Designing a minibinder against Cronobacter sakazakii ornithine cyclodeaminase

The binder covers a mostly helical face of ornithine cyclodeaminase from Cronobacter sakazakii, where alanine, leucine and methionine side chains lie among arginine, lysine and histidine. It is a 91-residue helical minibinder that initially meets this surface mainly through its third helix. All structures and outcomes here are computed predictions, not measurements.

Target sequence: AGVRTAAVSALALRHAAPREVKRVLLLGAGVQARAHLEMLRAHFPALSCLGLWNRTPARMESMPVAALPFPCEVYGDLREAQKQPWDAVITCTGAQKPFLGPEWCQPGRLIMQIGYHEVSFAAIKRATQVVVDAWGEFRHTSAKSLFQMYRAGEFADDGWSADLKALLTGAWRAAPDDCVYFSSFGLNVFDIALAARVLQRATQENVGTALPLFGVA

Starting binder: SSSREKIREFMEEVKEAIETKSEEDVTEEIKEIIANFLREEAESDEPMDKKDALLVAQAIIALLVLLDGDEVDKDALMRVVEGFMEEFAAS

Structure prediction before any mutation:
């Protein structure tokens, strides 16, 4: 699960960011945060700065910060982290109440919500562009911020600016002064379809294993 | 052959499909190439290195996203393959 989600995030960092991504703030210290750190280490070695923060500071000891190819600073106070000129902010926490307000929306910034409900409705309303990996059936059931906003009647079915396909085809690109909010829902439709095809082929050979690359169990 | 050699061969198969198949045929050909690669990886005794797995996952996700629907954008597909090949060779 972590590898698949981090792969989507890497595509979003490459294609949805308003400006070149040099300074990244990563929030969280769980499985998703560690997967994203490894993605940044492996595929974004030219970062000028990585910031880290977690609500429970002791859990930051689990983050694999040794031998990073870029400078890394661990923040004890989110308010101090907020003051810095991040090109991208990636939220990988378990928060069920938003703690990122509209002040986090700055020109040229990508806000990538990976967790459940980290970004306030006010922050999403301030974003100049709203990007999703896919807009689909999960809008009715997901606990994530954008879907809660949708069900509250504060976000319309046509309110999103681009999906992952539009990013990859070049049909949409952020302007340099945009504040882009990216909501990752997980590509469950693709995972399910791919898993079904693999299972159909594998049943001829009596192999029913999940593919670890996609996190399908 | 090695895990990295299998990955390179996989992406070269995708590249060839993009170059040689009609727009009507390329979607199913690439999907079959992906399915075969994933089945072989599931049957392998050695898991892929995590850095390589992440890069392969990015490529496969991008390819599947681009292949979803009725329209085929071969230029976008090729950009995914070429971007993968460049980064993979450098790692």
């Amino acid at each position: 699960a972590g590898v698949r989600t981090a792969a989507v995030s890497a595509l979003a960092l490459r294609h949805a960011a308003p400006r070149e991504v040099k300074r990244v703030l990563l929030l969280g210290a769980g499985v998703q945060a560690r997967a994203h750190l490894e993605m940044l280490r492996a595929h974004f070695p030219a970062l000028s700065c990585l910031g880290l923060w977690n609500r429970t500071p002791a859990r930051m000891e689990s983050m694999p910060v040794a031998a990073l190819p870029f400078p890394c600073e661990v923040y004890g106070d989110l308010r101090e982290a907020q003051k810095q000129p991040w090109d991208a902010v990636i939220t990988c926490t378990g928060a069920q109440k938003p703690f990122l307000g509209p002040e986090w929306c700055q020109p040229g910034r990508l806000i990538m919500q990976i967790g459940y409900h980290e970004v306030s409705f006010a922050a999403i309303k301030r974003a100049t562009q709203v990007v999703v990996d896919a807009w689909g059936e999960f809008r009715h059931t997901s606990a994530k911020s954008l879907f809660q906003m949708y069900r509250a009647g504060e976000f319309a079915d046509d309110g999103w600016s681009a999906d992952l396909k539009a990013l990859l085809t070049g049909a949409w690109r952020a302007a340099p002064d945009d504040c882009v909010y990216f909501s990752s829902f997980g590509l469950n439709v693709f995972d399910i379809a791919l898993a079904a095809r693999v299972l159909q082929r594998a049943t001829q050979e009596n192999v029913g294993t999940a593919l670890p690359l996609f996190g399908v169990a | 052959s090695s895990s990295r050699e299998k990955i390179r061969e996989f992406m070269e198969e995708v590249k060839e499909a993009i170059e040689t198949k009609s727009e009507e045929d390329v979607t199913e050909e690439i999907k079959e190439i992906i399915a075969n690669f994933l089945r072989e990886e599931a049957e392998s005794d050695e898991p892929m290195d995590k850095k390589d797995a992440l890069l392969v996952a990015q490529a496969i996700i991008a390819l599947l996203v681009l292949l979803d629907g009725d329209e085929v954008d071969k230029d976008a597909l090729m950009r995914v393959v070429e971007g993968f090949m460049e980064e993979f060779a450098a790692s």

Each design makes substitutions in the binder and is compared with the running best, which at first is the starting sequence.

1. Gln58Met changes a third-helix residue that rests against target Ala7 and Ala10 and hydrogen-bonds to Arg14. Here's the takeaway: predicted binding improves greatly, and this becomes the running best. Methionine gives up the hydrogen bond but keeps the alanine contacts and lies against target Leu11 and Arg14. A flexible, nonpolar chain probably suits this largely hydrophobic patch better than an amide does.

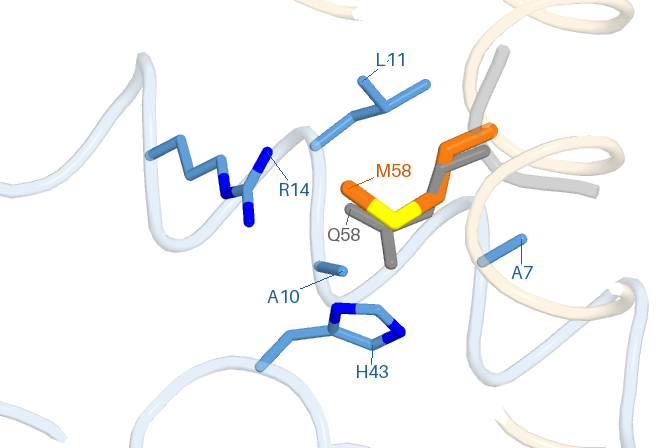
Gln58Met beside target Ala7, Ala10, Leu11 and Arg14, with the old side chain in gray, the new one in orange and target residues in blue. In every panel, a dashed line is a polar contact in that particular model; the text follows the consensus of the predictions, so the two can differ.

2. Ala42Gln/Ala59Leu alters the second and third helices at positions with no stable target contact. When the pair is introduced, predicted binding is improved, and both are carried forward. Gln42 only grazes target Arg197 and Arg201, and Leu59 still makes no lasting contact. The binder shifts, bringing its Leu38 against target Leu194 and Val198, and its Met48 against Val198. The benefit may come from that repositioning, though neither substitution can be credited alone.

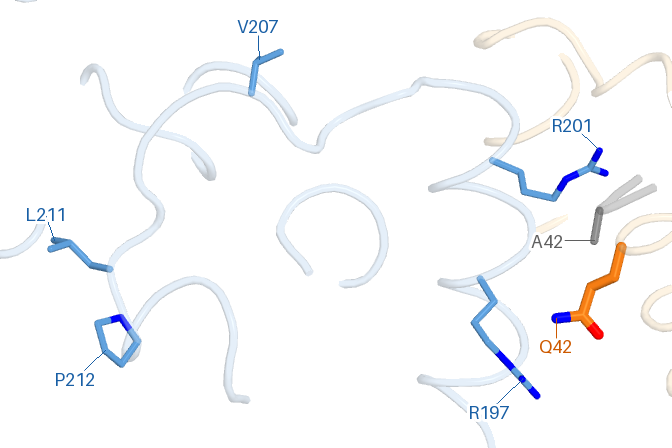
Ala42Gln with target Arg197, Arg201 and Val207.

3. Met48Leu/Met58Tyr/Ala76Lys replaces a loop residue touching target Val198, the methionine over the Ala7 patch, and a fourth-helix alanine against target Thr169. The predicted effect is strongly unfavorable, so the running best stays. The binder has no reliable modelled placement, leaving no new contacts to interpret. A rigid ring at 58 or a long, charged chain at 76 might fit poorly, but the cause is unresolved.

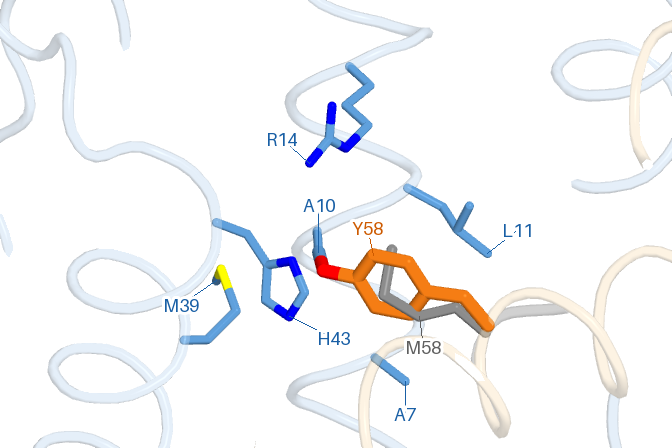
Met58Tyr with target Ala7, Ala10, Leu11, Arg14 and His43.

4. Leu54Phe changes a third-helix residue nestled among target Ala7, Met39, His43 and Leu199. The takeaway is that predicted binding holds steady, and leucine stays. The ring keeps target Met39 and His43 while trading Ala7 and Leu199 for Val3, Ala6 and Glu38. This site seems able to accommodate a larger hydrophobic group without rewarding it.

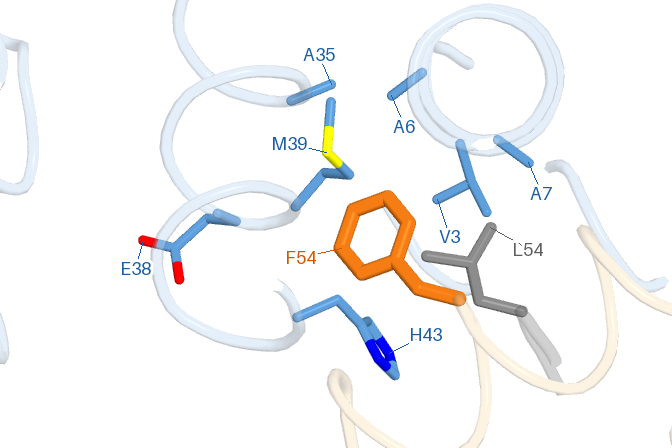
Leu54Phe among target Val3, Ala6, Glu38, Met39 and His43.

5. Arg79Asn shortens a fourth-helix side chain that hydrogen-bonds to the backbone of target Thr169. With this in the running best, predicted binding is left essentially unchanged, and the substitution is not kept. Asparagine has no persistent target contact. The lost bond probably contributes little, as is common where water can take a partner's place.

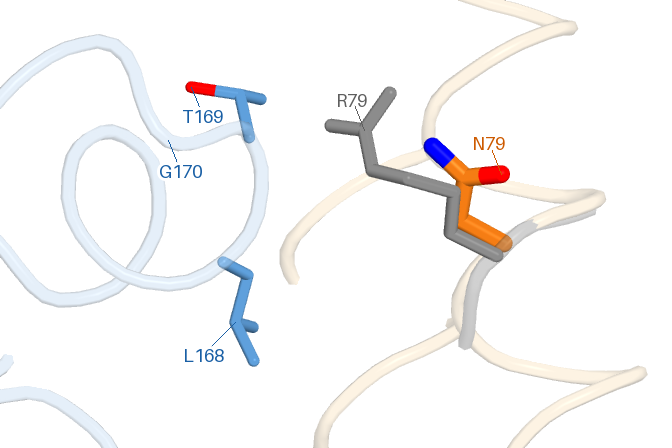
Arg79Asn near target Leu168, Thr169 and Gly170.

6. Leu54Phe/Ala62Ser changes the leucine beside target Met39 and His43, plus a third-helix alanine touching target Leu11 and Leu168. The predicted effect on binding is neutral, and neither is adopted. Phe54 sits much as it did in design 4, while Ser62 touches only target Leu168. Serine is presumably tolerated because it is nearly as small as alanine.

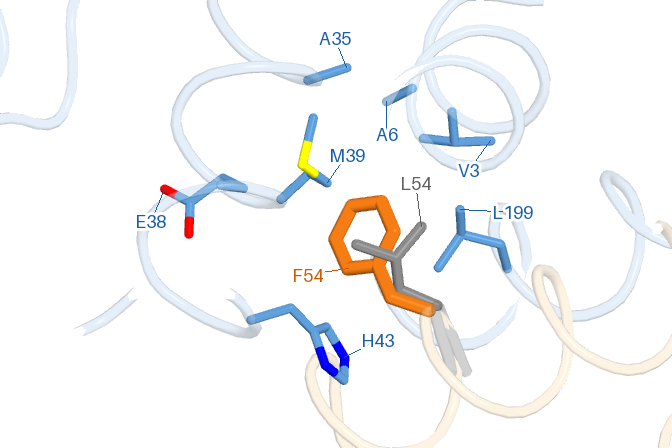
Leu54Phe with target Ala6, Glu38, Met39 and His43.

7. Leu54Met/Ala62Lys/Leu66Met alters those same positions and a leucine resting on target Leu168. Here, predicted binding deteriorates sharply, and the set is dropped. Met54 retains leucine's contacts and adds target Ala6. Lys62 loses target Leu11 and hydrogen-bonds to His15, while Met66 leaves Leu168 and just brushes Thr169. Binder Ala76 and Arg79 also lose hold of target Thr169. Lysine may pry this end of the interface apart, although its effect is not isolated.

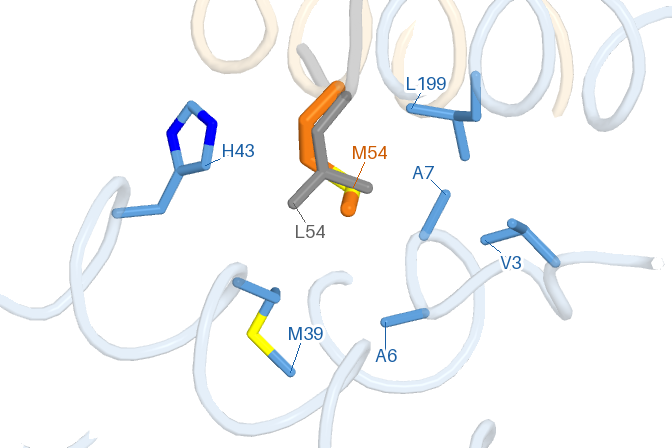
Leu54Met with target Ala6, Ala7, Met39, His43 and Leu199.

8. Leu54Phe/Leu55Met/Arg79Ala changes neighboring leucines that both touch target His43, and the arginine bonded to target Thr169. When these are introduced, predicted binding stays about the same, so the running best stands. Phe54 repeats its contacts from design 4, Met55 keeps target His43, and Ala79 makes no stable contact. This supports the inference that the arginine's hydrogen bond is dispensable.

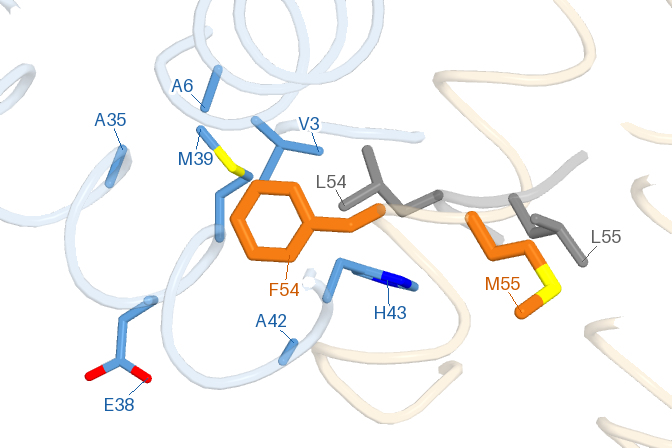
Leu54Phe/Leu55Met with target Met39, Ala42 and His43.

9. Ala57Tyr/Met58Trp/Arg79His replaces an alanine against target Leu199, the methionine over the Ala7 patch, and the arginine at target Thr169. The effect on predicted binding is strongly unfavorable, and none is kept. Tyr57 hardly reaches target Ala7, Trp58 loses Leu11 while spreading to His43 and Phe44, and His79 has no regular partner. The binder moves, separating its Leu38 from target Leu194 and breaking backbone hydrogen bonds to target Arg201. Since position 79 tolerated other replacements, the adjacent bulky rings are the likelier cause.

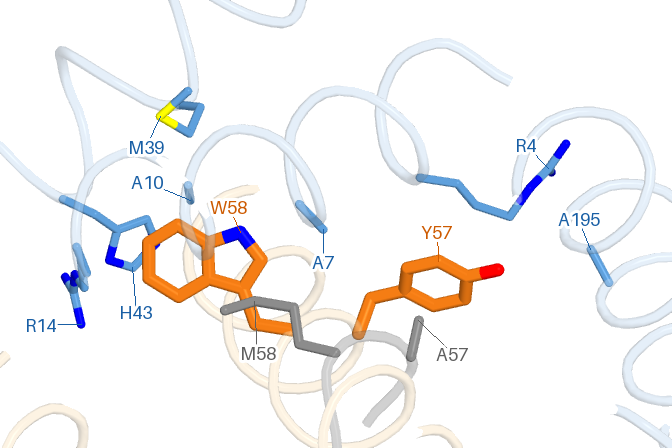
Ala57Tyr/Met58Trp with target Ala7, Ala10, Arg14 and His43.

10. Leu54Gln puts an amide in place of the leucine touching target Ala7, Met39, His43 and Leu199. The takeaway: predicted binding deteriorates, and leucine is retained. Glutamine contacts only target Met39 and His43. Phenylalanine also gave up Ala7 and Leu199 but found other neighbors and stayed nonpolar, so the likely cost is a polar group in a site that prefers hydrophobic filling.

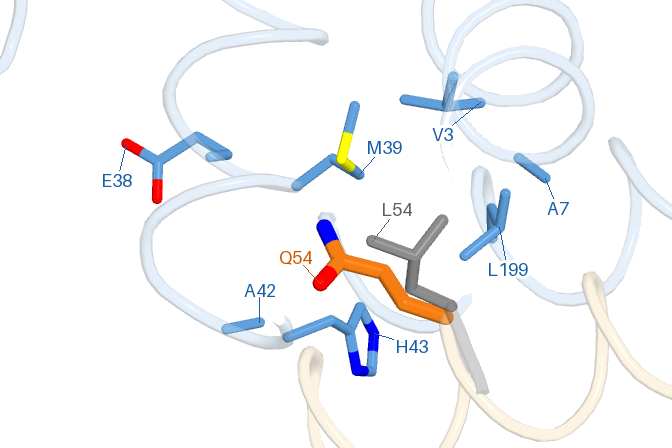
Leu54Gln with target Ala7, Met39, His43 and Leu199.

11. Met58Gln/Phe84Tyr restores the starting residue where methionine covers target Ala7, Ala10, Leu11 and Arg14, and changes a fourth-helix ring that skims Leu11 and Arg14. With both in the running best, predicted binding is weakened, and they are discarded. Gln58 regains its hydrogen bond to target Arg14 but loses Leu11, while Tyr84 remains marginal. Given design 1, losing methionine is the probable cause.

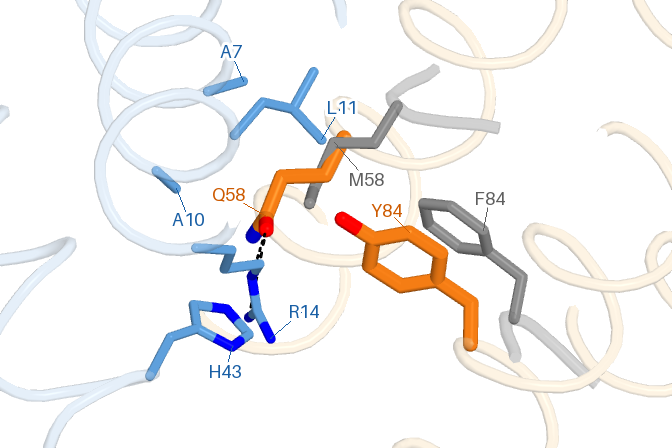
Met58Gln/Phe84Tyr near target Ala7, Ala10, Leu11 and Arg14.

12. Ala62Val enlarges the small residue facing target Leu11 and Leu168. The predicted effect is highly unfavorable for binding, so alanine stays. Valine touches the same leucines, but the whole binder shifts. Its Leu38 loses target Leu194 and Val198, and its Glu41 loses a backbone hydrogen bond to target Arg201. With serine tolerated, the likely problem is room: a branched side chain seems to act as a wedge, even though it is hydrophobic.

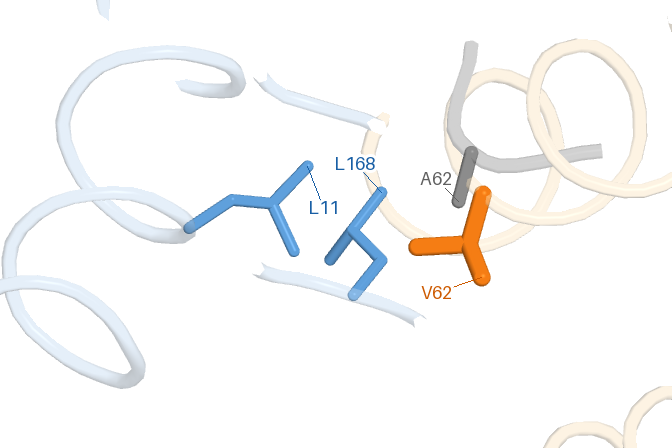
Ala62Val with target Leu11 and Leu168.

13. Met58Glu places a negative charge where methionine contacts target Ala7, Ala10, Leu11 and Arg14. This time the takeaway is a large drop in predicted binding, and methionine remains. Glutamate forms a salt bridge with target Arg14 and a hydrogen bond to His43, but loses Leu11. These pairings probably cannot repay the cost of stripping water from a carboxylate and giving up nonpolar packing.

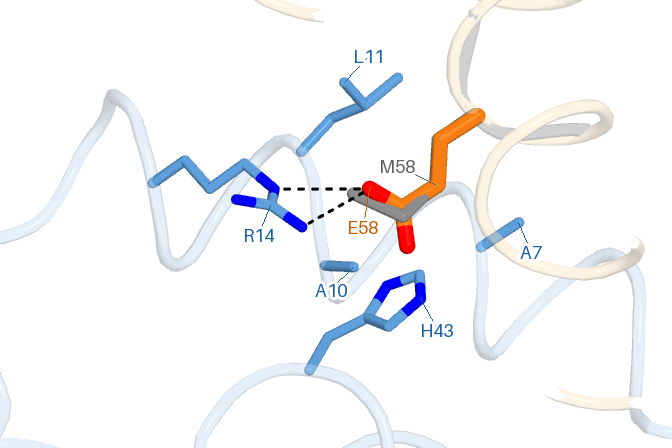
Met58Glu with target Ala7, Ala10, Leu11, Arg14 and His43.

14. Leu54Asn/Glu87Asn changes the leucine beside target Met39 and His43, and a fourth-helix glutamate salt-bridged to target Arg14. When the pair is introduced, predicted binding is greatly weakened, and it is not retained. Asn54 hydrogen-bonds to target His43 but loses Ala7 and Leu199, while Asn87 scarcely meets Arg14. The binder shifts, taking its Leu38 off target Leu194 and Val198. Polarity at 54 plausibly hurts, as in design 10, and the missing salt bridge may add to the loss.

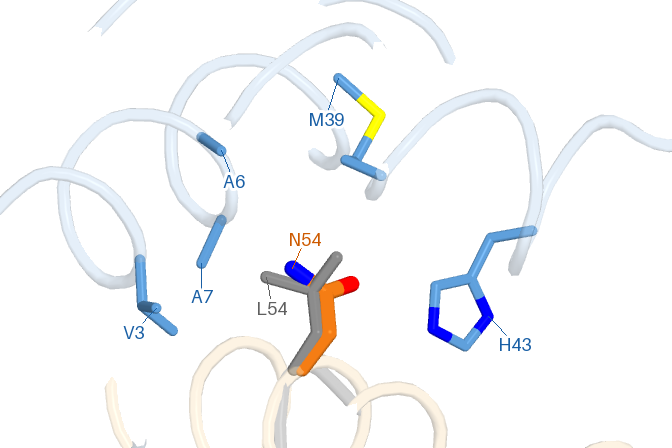
Leu54Asn with target Ala7, Met39 and His43, the old binder superimposed on the new pose.

15. Met58Val/Leu66Ala shortens the side chains covering the target's Ala7 patch and Leu168, respectively. The predicted effect is severely unfavorable, and the running best is unchanged. No dependable binding arrangement emerges, so contacts cannot explain the result. Both substitutions remove nonpolar reach, and either or both could be responsible.

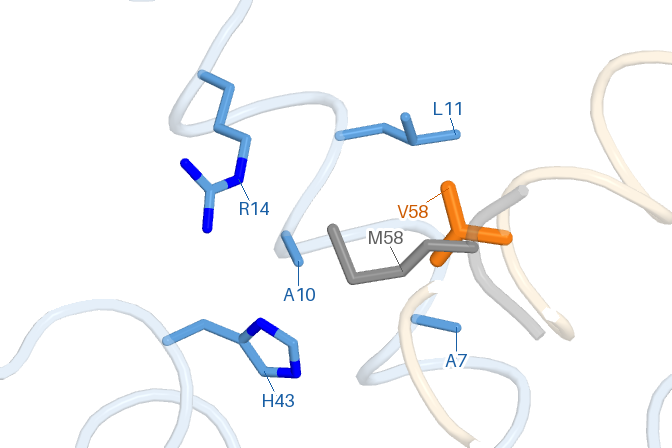
Met58Val with target Ala7, Ala10, Leu11 and Arg14.

16. Lys51His/Ala53Glu/Asp68Glu changes a third-helix lysine that touches target Ala42 and makes a backbone hydrogen bond with His43, an alanine against target Leu199, and a loop aspartate with a backbone hydrogen bond to target Lys165. The takeaway is that predicted binding improves, and all three are kept. Both hydrogen bonds survive. His51 adds packing against target His43, Glu53 meets Val3, and Glu68 reaches Phe190. The binder shifts, giving up backbone bonds to target Arg201 while its Glu28 forms a salt bridge with target Arg197 and its Glu32 with both arginines. This charge pairing may explain the gain, but no single substitution can claim it.

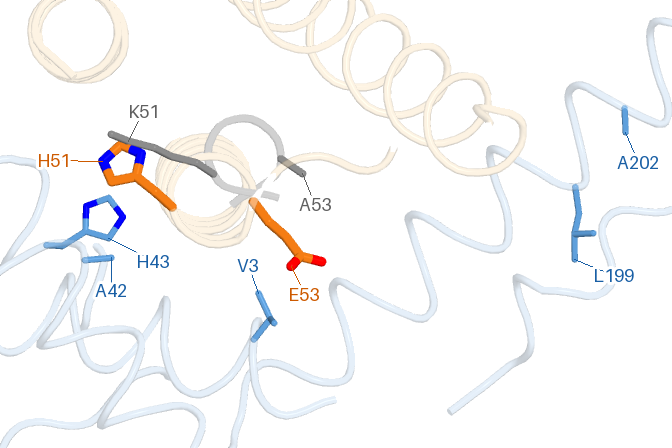
Lys51His/Ala53Glu with target Val3, Ala42, His43 and Leu199.

Design 16 is the overall best, with a confidently modelled interface and predicted binding far better than the start. It carries Ala42Gln/Lys51His/Ala53Glu/Gln58Met/Ala59Leu/Asp68Glu.

Final binder: SSSREKIREFMEEVKEAIETKSEEDVTEEIKEIIANFLREEQESDEPMDKHDELLVAMLIIALLVLLEGDEVDKDALMRVVEGFMEEFAAS

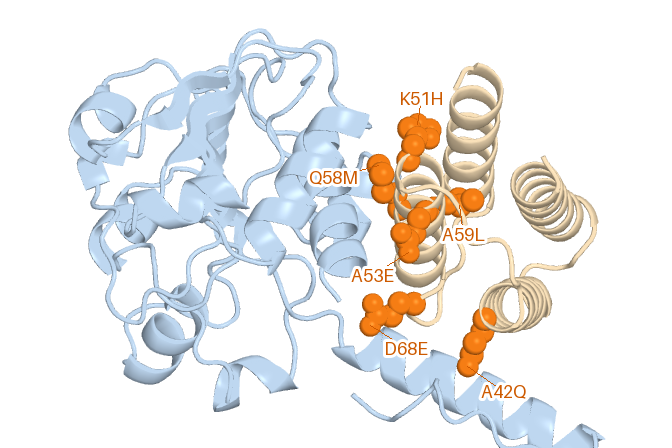
The final complex, with the target in pale blue, the binder in pale orange and side chains that differ from the start as orange spheres.

The predictions favor a binder whose third helix lays well-fitted nonpolar side chains along this face. Binder position 58 does best with methionine over target Ala7, Ala10, Leu11 and Arg14. Position 54 wants a hydrophobe, leucine or phenylalanine, beside target Met39 and His43, and position 62 needs to stay small next to target Leu168. In the final model, binder Ile61, Val65 and Leu66 extend this strip across target Leu11, Leu164 and Leu168, while binder Leu38 covers target Leu194 and Phe214. Around it, binder Glu28 and Glu32 pair with the target's Arg197/Arg201 patch and binder Glu87 with target Arg14, though none of these contacts was tested alone. Binder position 79 appears permissive.

The predictions argue against polar or charged residues at binder positions 54 and 58, even when they add a hydrogen bond or salt bridge, and against extra bulk at 62. Large rings at 57 and 58, and shortening 58 and 66 together, also look risky, although that evidence comes only from combined substitutions.